# A nanobody meets L-threonylcarbamoyladenylate synthase

An arginine projects from a strand of L-threonylcarbamoyladenylate synthase, our target from Mycobacteriales. It offers a binder both a charged tip to pair with and a long stem to lean against, and the starting nanobody meets it with acidic side chains.

Target sequence: MSRTVDATDPQNREAALDTAANAVKGGRLVVLPTDTVYGIGCDAFDNEAVAALLRAKGRGPDMPVPVLVPSWTTIQGLVREYTYNMRKLVEAFWPGGLSMVVHQAPSLPWNLGDTRGTVMLRMPNQPIALELLERTGPMAVSSANISGQPPATNVQMAEDQLGADVTTYIDGGEAHHGVASTIVDLSSGRPRILREGAATTERVAEVLGMSSAELRGDV

Starting nanobody: QVQLVESGGGLVQPGGSLRLSCVDSRSSIRNKDPNWYRQAPGKERELVAALEFEGLESYADSVKGRFTISRDNAKNTVYLQMRDLKPEDTAVYYCNLYSPREYVRSPWGQGTQVTVSS

Structure prediction before any mutation:
């Protein structure tokens, strides 16, 4: 049932991405490279697929699944309000290692877990992932591992853990980044950094016109 | 609920090693992202290391290759292994937990002093 498709060669990439996109559109799980680690993903708007993703990882809905997007313009339909702070972060850091927690648009027909009306959004800096996302639209994506086991940096590690739960494994080579995304919360009043990763607190604060202490919530 | 206590600091010569510990005796760290920060006198608190609950590590450029963050879920303990210590590593070190479930961070603890001098 599972297949691995080779996206490392440009001549193979189109067919590999078409295969993976069809699996996503069919409500199935795929594994894809990202700019951090390999991810397991599905159509963000397919609630049965999201539930299957959580089961494959051995995790419950109390750990909500982030959403990857193909472009910054995609998020305007996903968020309650596209604010100035969102625009500043997107312009400075996307595509890249910055995630935003924002209020989702009302009445979106998705269930990403216990999100409390929010969504975590990122545009990954990985060409294979972006090309897939352009075909599929927004995807719910988590690290490609059974919870508690090491994150996958190549397709073989992902397949060893996830097996037949995944319909298509996209081989994009070795993931070169071991750095988690920075998470900025824009849903709770003043911007707050929740986790520093690829984008430093100082860089994010500068972009937002805040001090680092304000962004951490120290003042 | 969360109460973190840092320990393991001390005085060490340049090139030396220390292992810092951070213990939470009241709640589980299993599904949380531990972070280590430091604050030198007259400077702002800065991130040193972060560990995503699924195992992905992040480090400040100034400490890459010298520091390692880890956890022991059974002991509810977070570690920062520091090697090849330099005078500029002198600071009070704090651990902190980010809870992805609630999108919140723990309160700051007292910290543990690390002093690197000849």
């Amino acid at each position: 049932m599972s297949r691995t498709v080779d996206a490392t060669d440009p001549q193979n990439r189109e067919a590999a991405l078409d295969t993976a996109a069809n699996a996503v559109k069919g409500g199935r799980l795929v594994v894809l490279p990202t700019d951090t680690v390999y991810g397991i993903g599905c159509d963000a708007f397919d609630n049965e697929a999201v539930a299957a993703l959580l089961r494959a990882k051995g995790r419950g809905p109390d750990m909500p699944v982030p959403v990857l997007v193909p472009s910054w313009t995609t998020i305007q339909g996903l968020v309650r309000e596209y604010t100035y702070n969102m625009r500043k972060l997107v312009e400075a850091f996307w595509p890249g290692g910055l995630s935003m927690v924002v209020h989702q648009a009302p009445s979106l027909p998705w269930n990403l877990g216990d999100t409390r009306g929010t969504v975590m959004l990122r545009m990954p800096n990985q060409p294979i992932a972006l090309e897939l996302l352009e075909r599929t639209g927004p995807m719910a994506v988590s690290s490609a591992n059974i919870s508690g086991q090491p994150p996958a940096t190549n397709v073989q590690m992902a397949e060893d853990q996830l097996g037949a739960d995944v319909t298509t494994y996209i081989d994009g080579g070795e993931a070169h980044h071991g750095v988690a995304s920075t998470i900025v919360d824009l849903s709770s009043g003043r911007p707050r950094i929740l986790r520093e990763g690829a984008a430093t607190t100082e860089r994010v604060a500068e972009v937002l016109g805040m001090s680092s202490a304000e962004l951490r919530g120290d003042v | 609920q969360v109460q973190l206590v840092e320990s393991g600091g001390g005085l060490v010569q340049p090139g030396g090693s220390l292992r810092l510990s951070c213990v939470d005796s009241r709640s589980s760290i299993r599904n949380k992202d531990p972070n280590w920060y430091r604050q030198a006198p007259g400077k702002e608190r800065e991130l040193v290391a972060a560990l995503e609950f699924e195992g992905l590590e992040s480090y400040a450029d100034s400490v890459k290759g010298r520091f390692t963050i880890s956890r022991d879920n059974a002991k509810n303990t977070v570690y920062l292994q520091m090697r090849d210590l330099k005078p500029e590593d002198t600071a009070v070190y704090y651990c902190n937990l980010y809870s992805p479930r609630e999108y919140v961070r723990s309160p700051w603890g007292q910290g543990t002093q690390v002093t690197v001098s000849s």

That arginine is target R195, and its starting partners are binder D33 and E52. Numbering runs sequentially along each chain, without an antibody scheme. Each candidate mutates the incumbent, the best design so far, and is compared with it. All structures and binding effects here are computed, and only experiments could confirm them.

## CDR1 and the target loop around M63

What does N31G do in the binder's CDR1?

Prediction: The candidate is less likely to bind, by the model. N31 hydrogen-bonds to target R59 and rests against M63, whereas the glycine version has no reliable placement. Losing the amide and loosening the backbone may both contribute.

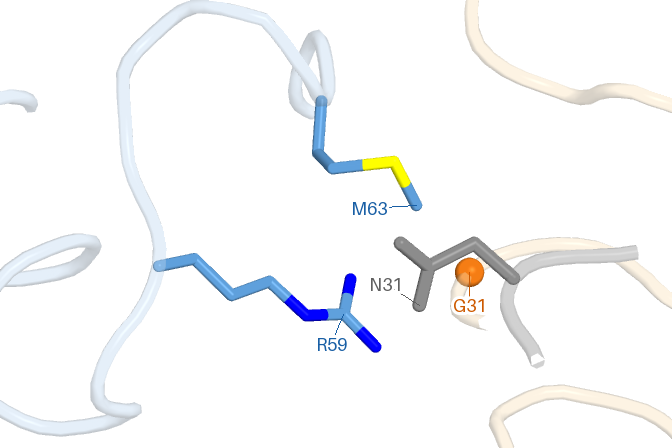
N31G beside target R59 and M63, with the old side chain gray, the new residue orange and target residues blue. In every panel, a dashed line is a polar contact in that particular model; the text counts only contacts that most of the models share.

## CDR3 and the target strands

How does the binder respond to R105Y?

Prediction: The mutation is computed to be strongly unfavorable. Binder R105 lies against target L194, and with tyrosine the model cannot settle on a binding arrangement. A rigid ring may not fit where arginine's flexible chain does.

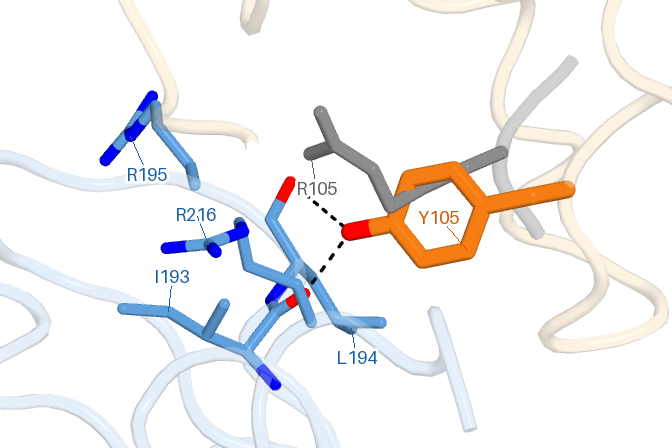
R105Y with target I193, L194, R195 and R216.

What happens when Y98L and R101M arrive together?

Prediction: The pair is predicted to destabilize the complex severely. Binder Y98 covers target I183 and L194, while R101 touches D62 and makes a backbone hydrogen bond to R116. The mutations remove an aromatic ring and a positive charge, and no dependable pose remains. Either loss could be responsible.

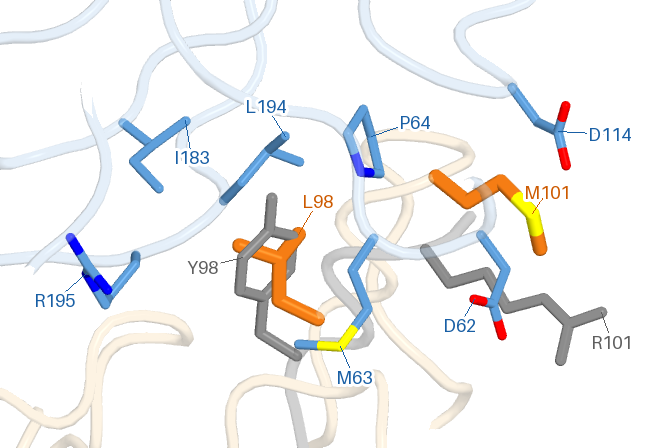
Y98L and R101M among target D62, M63, I183, L194 and R195.

What about Y103H, combined with E52D in CDR2?

Prediction: Binding becomes far less likely, by the model. Binder Y103 sits on the hydrophobic target residues V101 and L194, and E52 forms a salt bridge with R195. Histidine is smaller and more polar, and aspartate has less reach, but the candidate's position is uncertain and their effects cannot be separated.

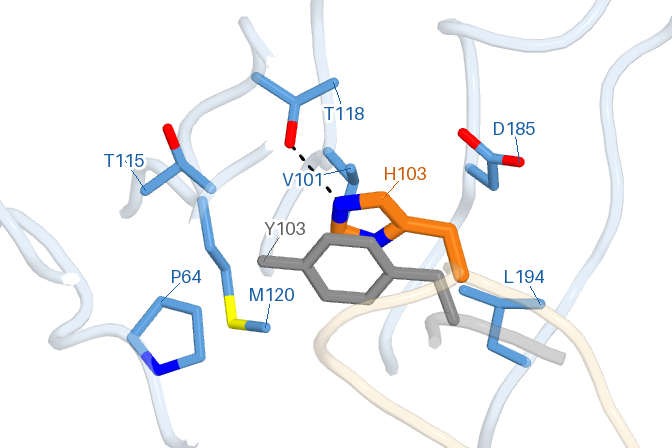
Y103H near target P64, V101, M120 and L194.

## CDR2 and the loops around target P150 and A180

What follows from G55R in CDR2?

Prediction: This mutation is predicted to stabilize the complex greatly, and the candidate becomes the incumbent. Binder G55 only grazes target P151. Arginine reaches far enough to hydrogen-bond to the backbone of G148 and lie against P150, a plausible match for its polar tip and hydrocarbon stem.

The pose also shifts. Binder N31 gains a hydrogen bond to target S147, E52 trades its packing and salt bridge with R195 for a hydrogen bond to the A180 backbone, and F53 moves from M63 to V37. The benefit may come from this whole rearrangement.

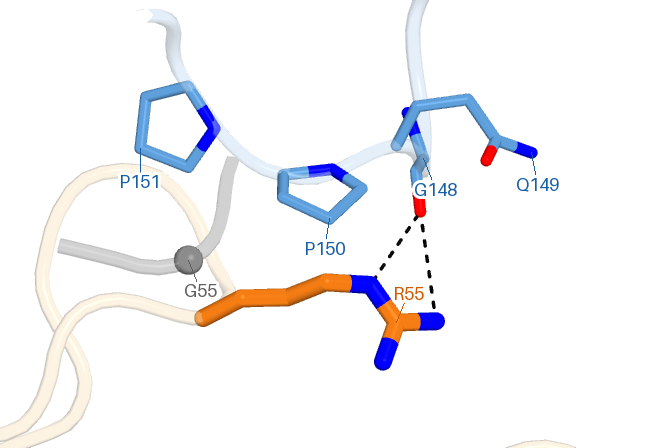
G55R alongside target G148, Q149, P150 and P151.

With R55 in place, how do L56F and Y98F fare?

Prediction: Together they are predicted to be very harmful. Binder L56 contacts target G178, and Y98 now rests on I183, L194 and R195. The candidate cannot be placed with confidence. Extra bulk at 56 or the missing hydroxyl at 98 could explain this, but neither mutation is tested alone.

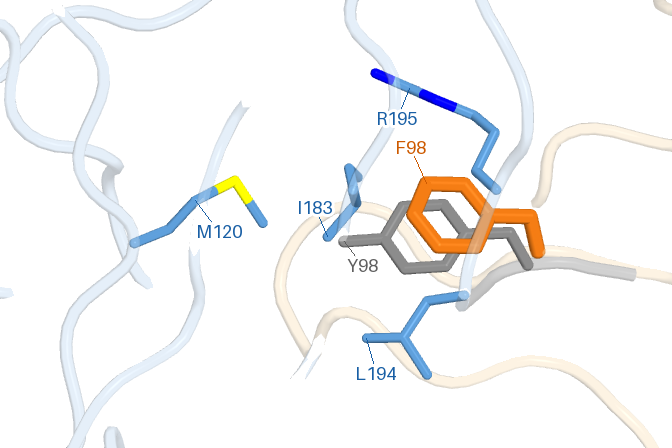
Y98F, overlaid on the incumbent's pose, with target M120, I183, L194 and R195.

What does F53R do in CDR2?

Prediction: By the model, this candidate is much less likely to bind. Binder F53 nestles among target T36, V37, S143, P151 and A180, while arginine yields no trustworthy pose. These uncharged neighbors probably suit a ring better than a charge that needs water or a partner.

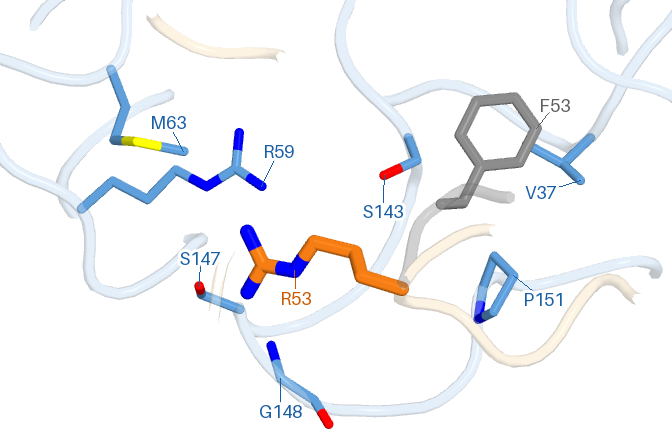
F53R, superimposed on the incumbent's pose, near target V37, R59, S143 and P151.

What comes of pairing R55G with Y103L?

Prediction: The combination is computed to be highly unfavorable. Binder position 55 gives up target G148 and P150 for a faint touch on P151. Leucine at 103 keeps V101 but exchanges P64 and M120 for L194. The pose shifts, returning binder E52 to target R195 and F53 to M63. This reversal suggests that R55 sustains the newer arrangement, although Y103L may share the blame.

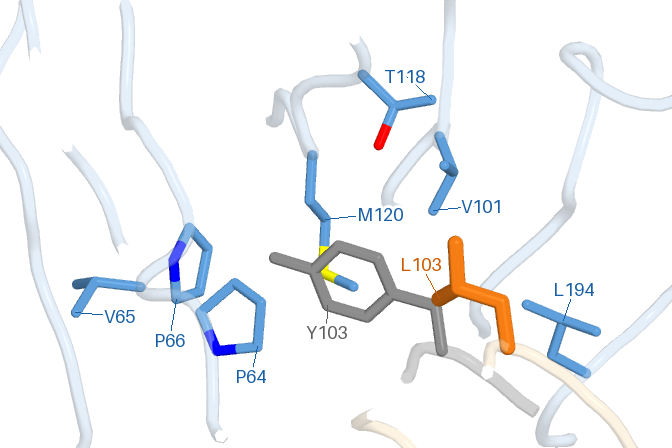
Y103L with target P64, V101, M120 and L194.

How does E52Y affect the complex?

Prediction: It is predicted to destabilize it sharply. In the incumbent, binder E52 lies against target V179 and A180 and hydrogen-bonds to the A180 backbone. Tyrosine leaves the binding arrangement unresolved, so there are no dependable new contacts to explain the loss.

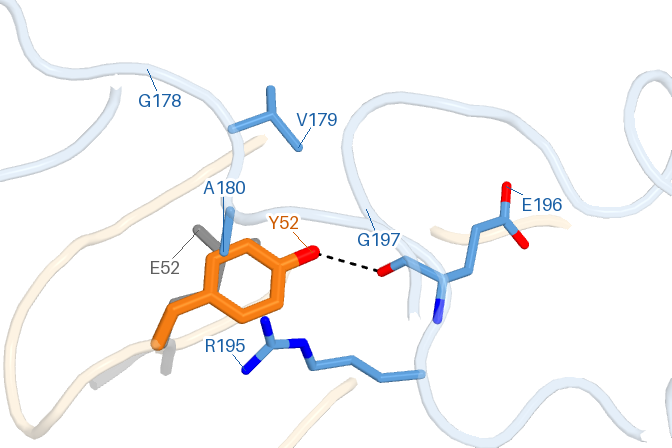
E52Y beside target V179, A180, R195 and E196.

What do S58N in CDR2 and V104T in CDR3 do together?

Prediction: They are predicted to be helpful, and both pass into the new incumbent. Binder S58 has no lasting target contact at this stage, whereas asparagine reaches V179. Position 104 only brushes target L194 either way, and framework R45 gains packing against target R216. The added contacts may explain the gain, but neither mutation can take sole credit.

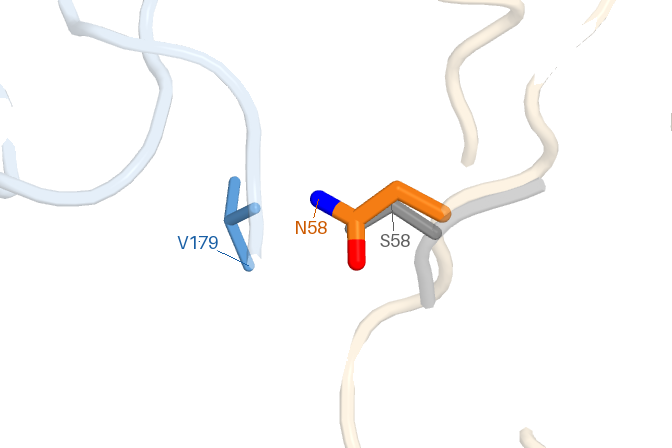
S58N next to target V179.

And what about E52W?

Prediction: The mutation is computed to be roughly neutral, and the incumbent keeps E52. Tryptophan loses the hydrogen bond to target A180 but spreads across V179, A180, R195 and G197. Meanwhile, binder N58 leaves V179 and E54 loses a salt bridge with target R59. New packing may offset these losses. Since this larger ring is tolerated, bulk alone cannot explain the tyrosine result.

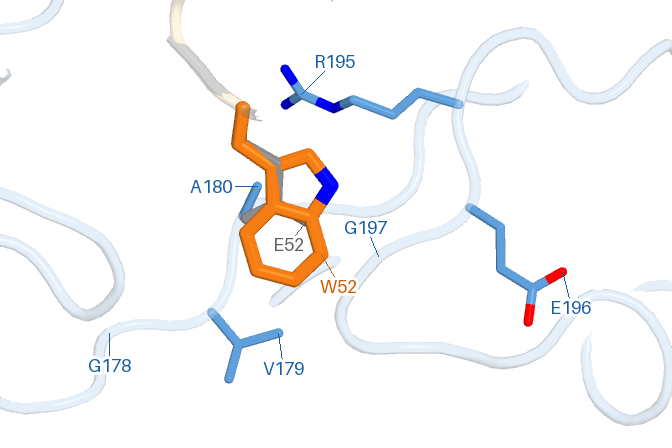
E52W among target V179, A180, R195 and G197.

## The target loops around D62 and V179

What is the effect of P100K in CDR3?

Prediction: It is predicted to be severely harmful. Binder P100 makes only glancing contact with target M63 and P64, yet lysine leaves no convincing pose. Those contacts hardly explain the result. Proline may hold the loop in shape, or the added charge may be unwelcome.

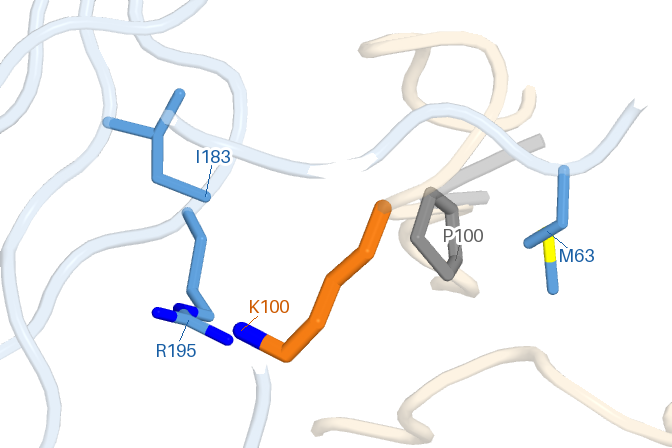
P100K, laid over the incumbent's pose, with target M63, I183 and R195.

Back in CDR2, how does N58D compare?

Prediction: This candidate is less likely to bind, by the model. Binder N58 rests on target V179, which aspartate scarcely reaches. Binder R45 also loses its packing against target R216, and E54 its salt bridge with R59. Asparagine and aspartate are similar in size, so placing a charge beside a hydrophobic residue is a plausible cause.

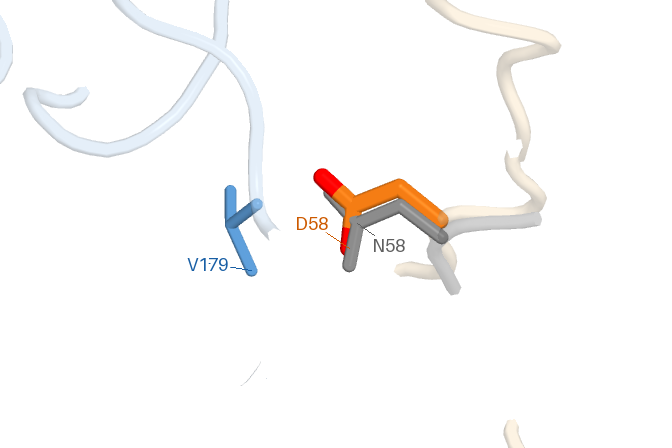
N58D beside target V179.

What happens with R101N and R105L in CDR3?

Prediction: The pair is predicted to be harmless but brings no clear gain, so it is not kept. Binder position 101 loses its salt bridge with target D62, stays on M63 and gains a backbone hydrogen bond to R116. Position 105 loses hydrogen bonds to the I193 and R216 backbones but still covers L194.

Elsewhere, binder E54 and Y98 lose contacts with target R59 and R195, respectively, and binder R45 approaches the like charge of R216. The contacts do not readily explain why this costs so little.

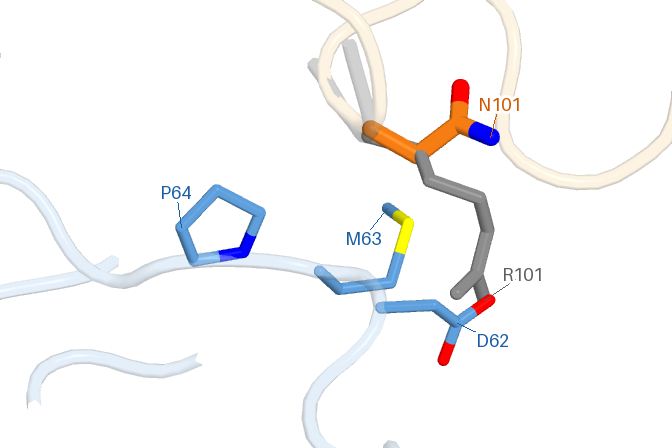
R101N with target D62, M63 and P64.

What does E102G do in the same loop?

Prediction: The mutation is computed to be favorable and joins the incumbent. Binder E102 leans on target R116 and makes a backbone hydrogen bond to it, while glycine merely skims D62 and P64. Neighboring binder R101, however, gains packing against D62. Glycine may let the loop settle, or removing a negative charge near D62 may ease repulsion.

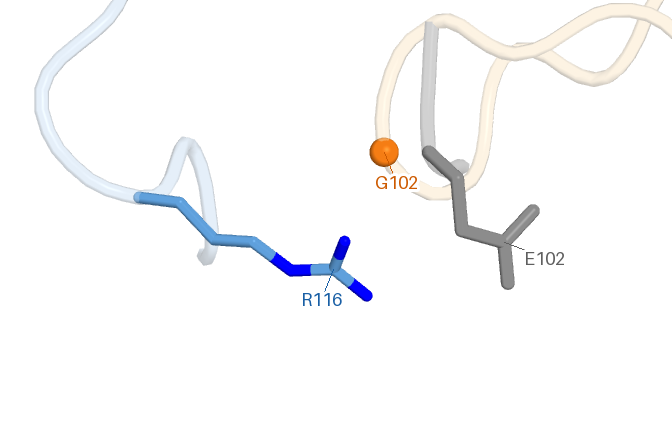
E102G near target R116.

## Hydrophobic contacts at target P151 and V101

How does L56V play out in CDR2?

Prediction: Binding is about equally likely, by the model, and L56 stays. Both leucine and valine rest against target P151, which suggests that the shorter hydrophobic side chain is enough for this contact.

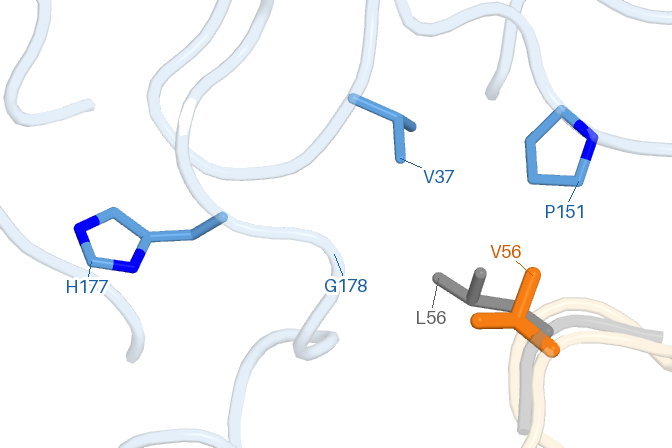
L56V among target V37, P151, H177 and G178.

What does Y103F change in CDR3?

Prediction: It is predicted to be harmless, with no clear advantage, so the incumbent retains Y103. Either ring contacts target P64, V101 and M120. The tyrosine hydroxyl therefore seems to add little on this hydrophobic patch.

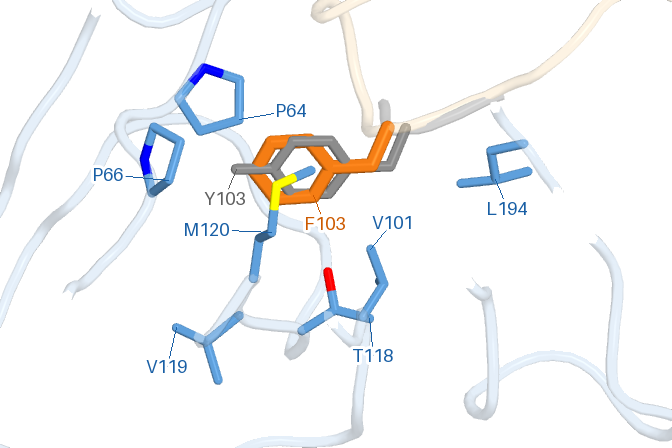
Y103F with target P64, V101, M120 and L194.

## The whole interface

The best design overall carries G55R, S58N, E102G and V104T. By the model, it is far more likely to bind than the starting nanobody, and its interface is predicted with confidence.

Final sequence: QVQLVESGGGLVQPGGSLRLSCVDSRSSIRNKDPNWYRQAPGKERELVAALEFERLENYADSVKGRFTISRDNAKNTVYLQMRDLKPEDTAVYYCNLYSPRGYTRSPWGQGTQVTVSS

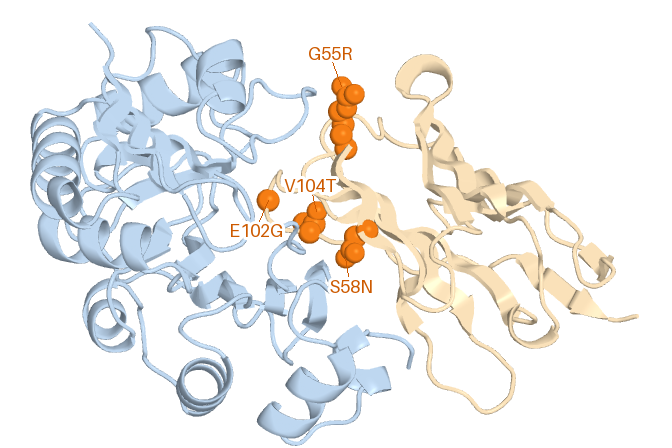
The final complex, with the target pale blue, the binder pale orange and side chains that differ from the start shown as orange spheres.

In CDR2, the predictions favor reaching the target loop from G148 to P151. Binder R55 gives the clearest gain, combining a hydrogen bond to the target backbone with packing along the loop. Phenylalanine is strongly preferred to arginine at 53, and leucine or valine serves at 56. Position 52 accepts glutamate or tryptophan. At 58, neutral asparagine is preferred to aspartate, although its V179 contact is not a steady feature of the final interface.

In CDR3, the favored design covers the target's hydrophobic strand residues with tyrosine at 98 and an aromatic ring at 103, where the hydroxyl appears optional. Proline at 100 and glycine at 102 may matter mainly through loop shape. The arginines at 101 and 105 can be exchanged together for asparagine and leucine, which retain the packing on target M63 and L194.

Around these loops, binder N31 contacts target M63 and S147, D33 pairs with R195, and framework E44, R45 and W108 engage R216 and D218. Of those binder positions, only 31 is tested by mutation.

The predictions argue against glycine at 31, tyrosine at 52 or 105, arginine at 53, aspartate at 58 and lysine at 100. They favor a binder that keeps uncharged side chains on the target's hydrophobic patches and offers hydrogen bonds to the backbone of its loops.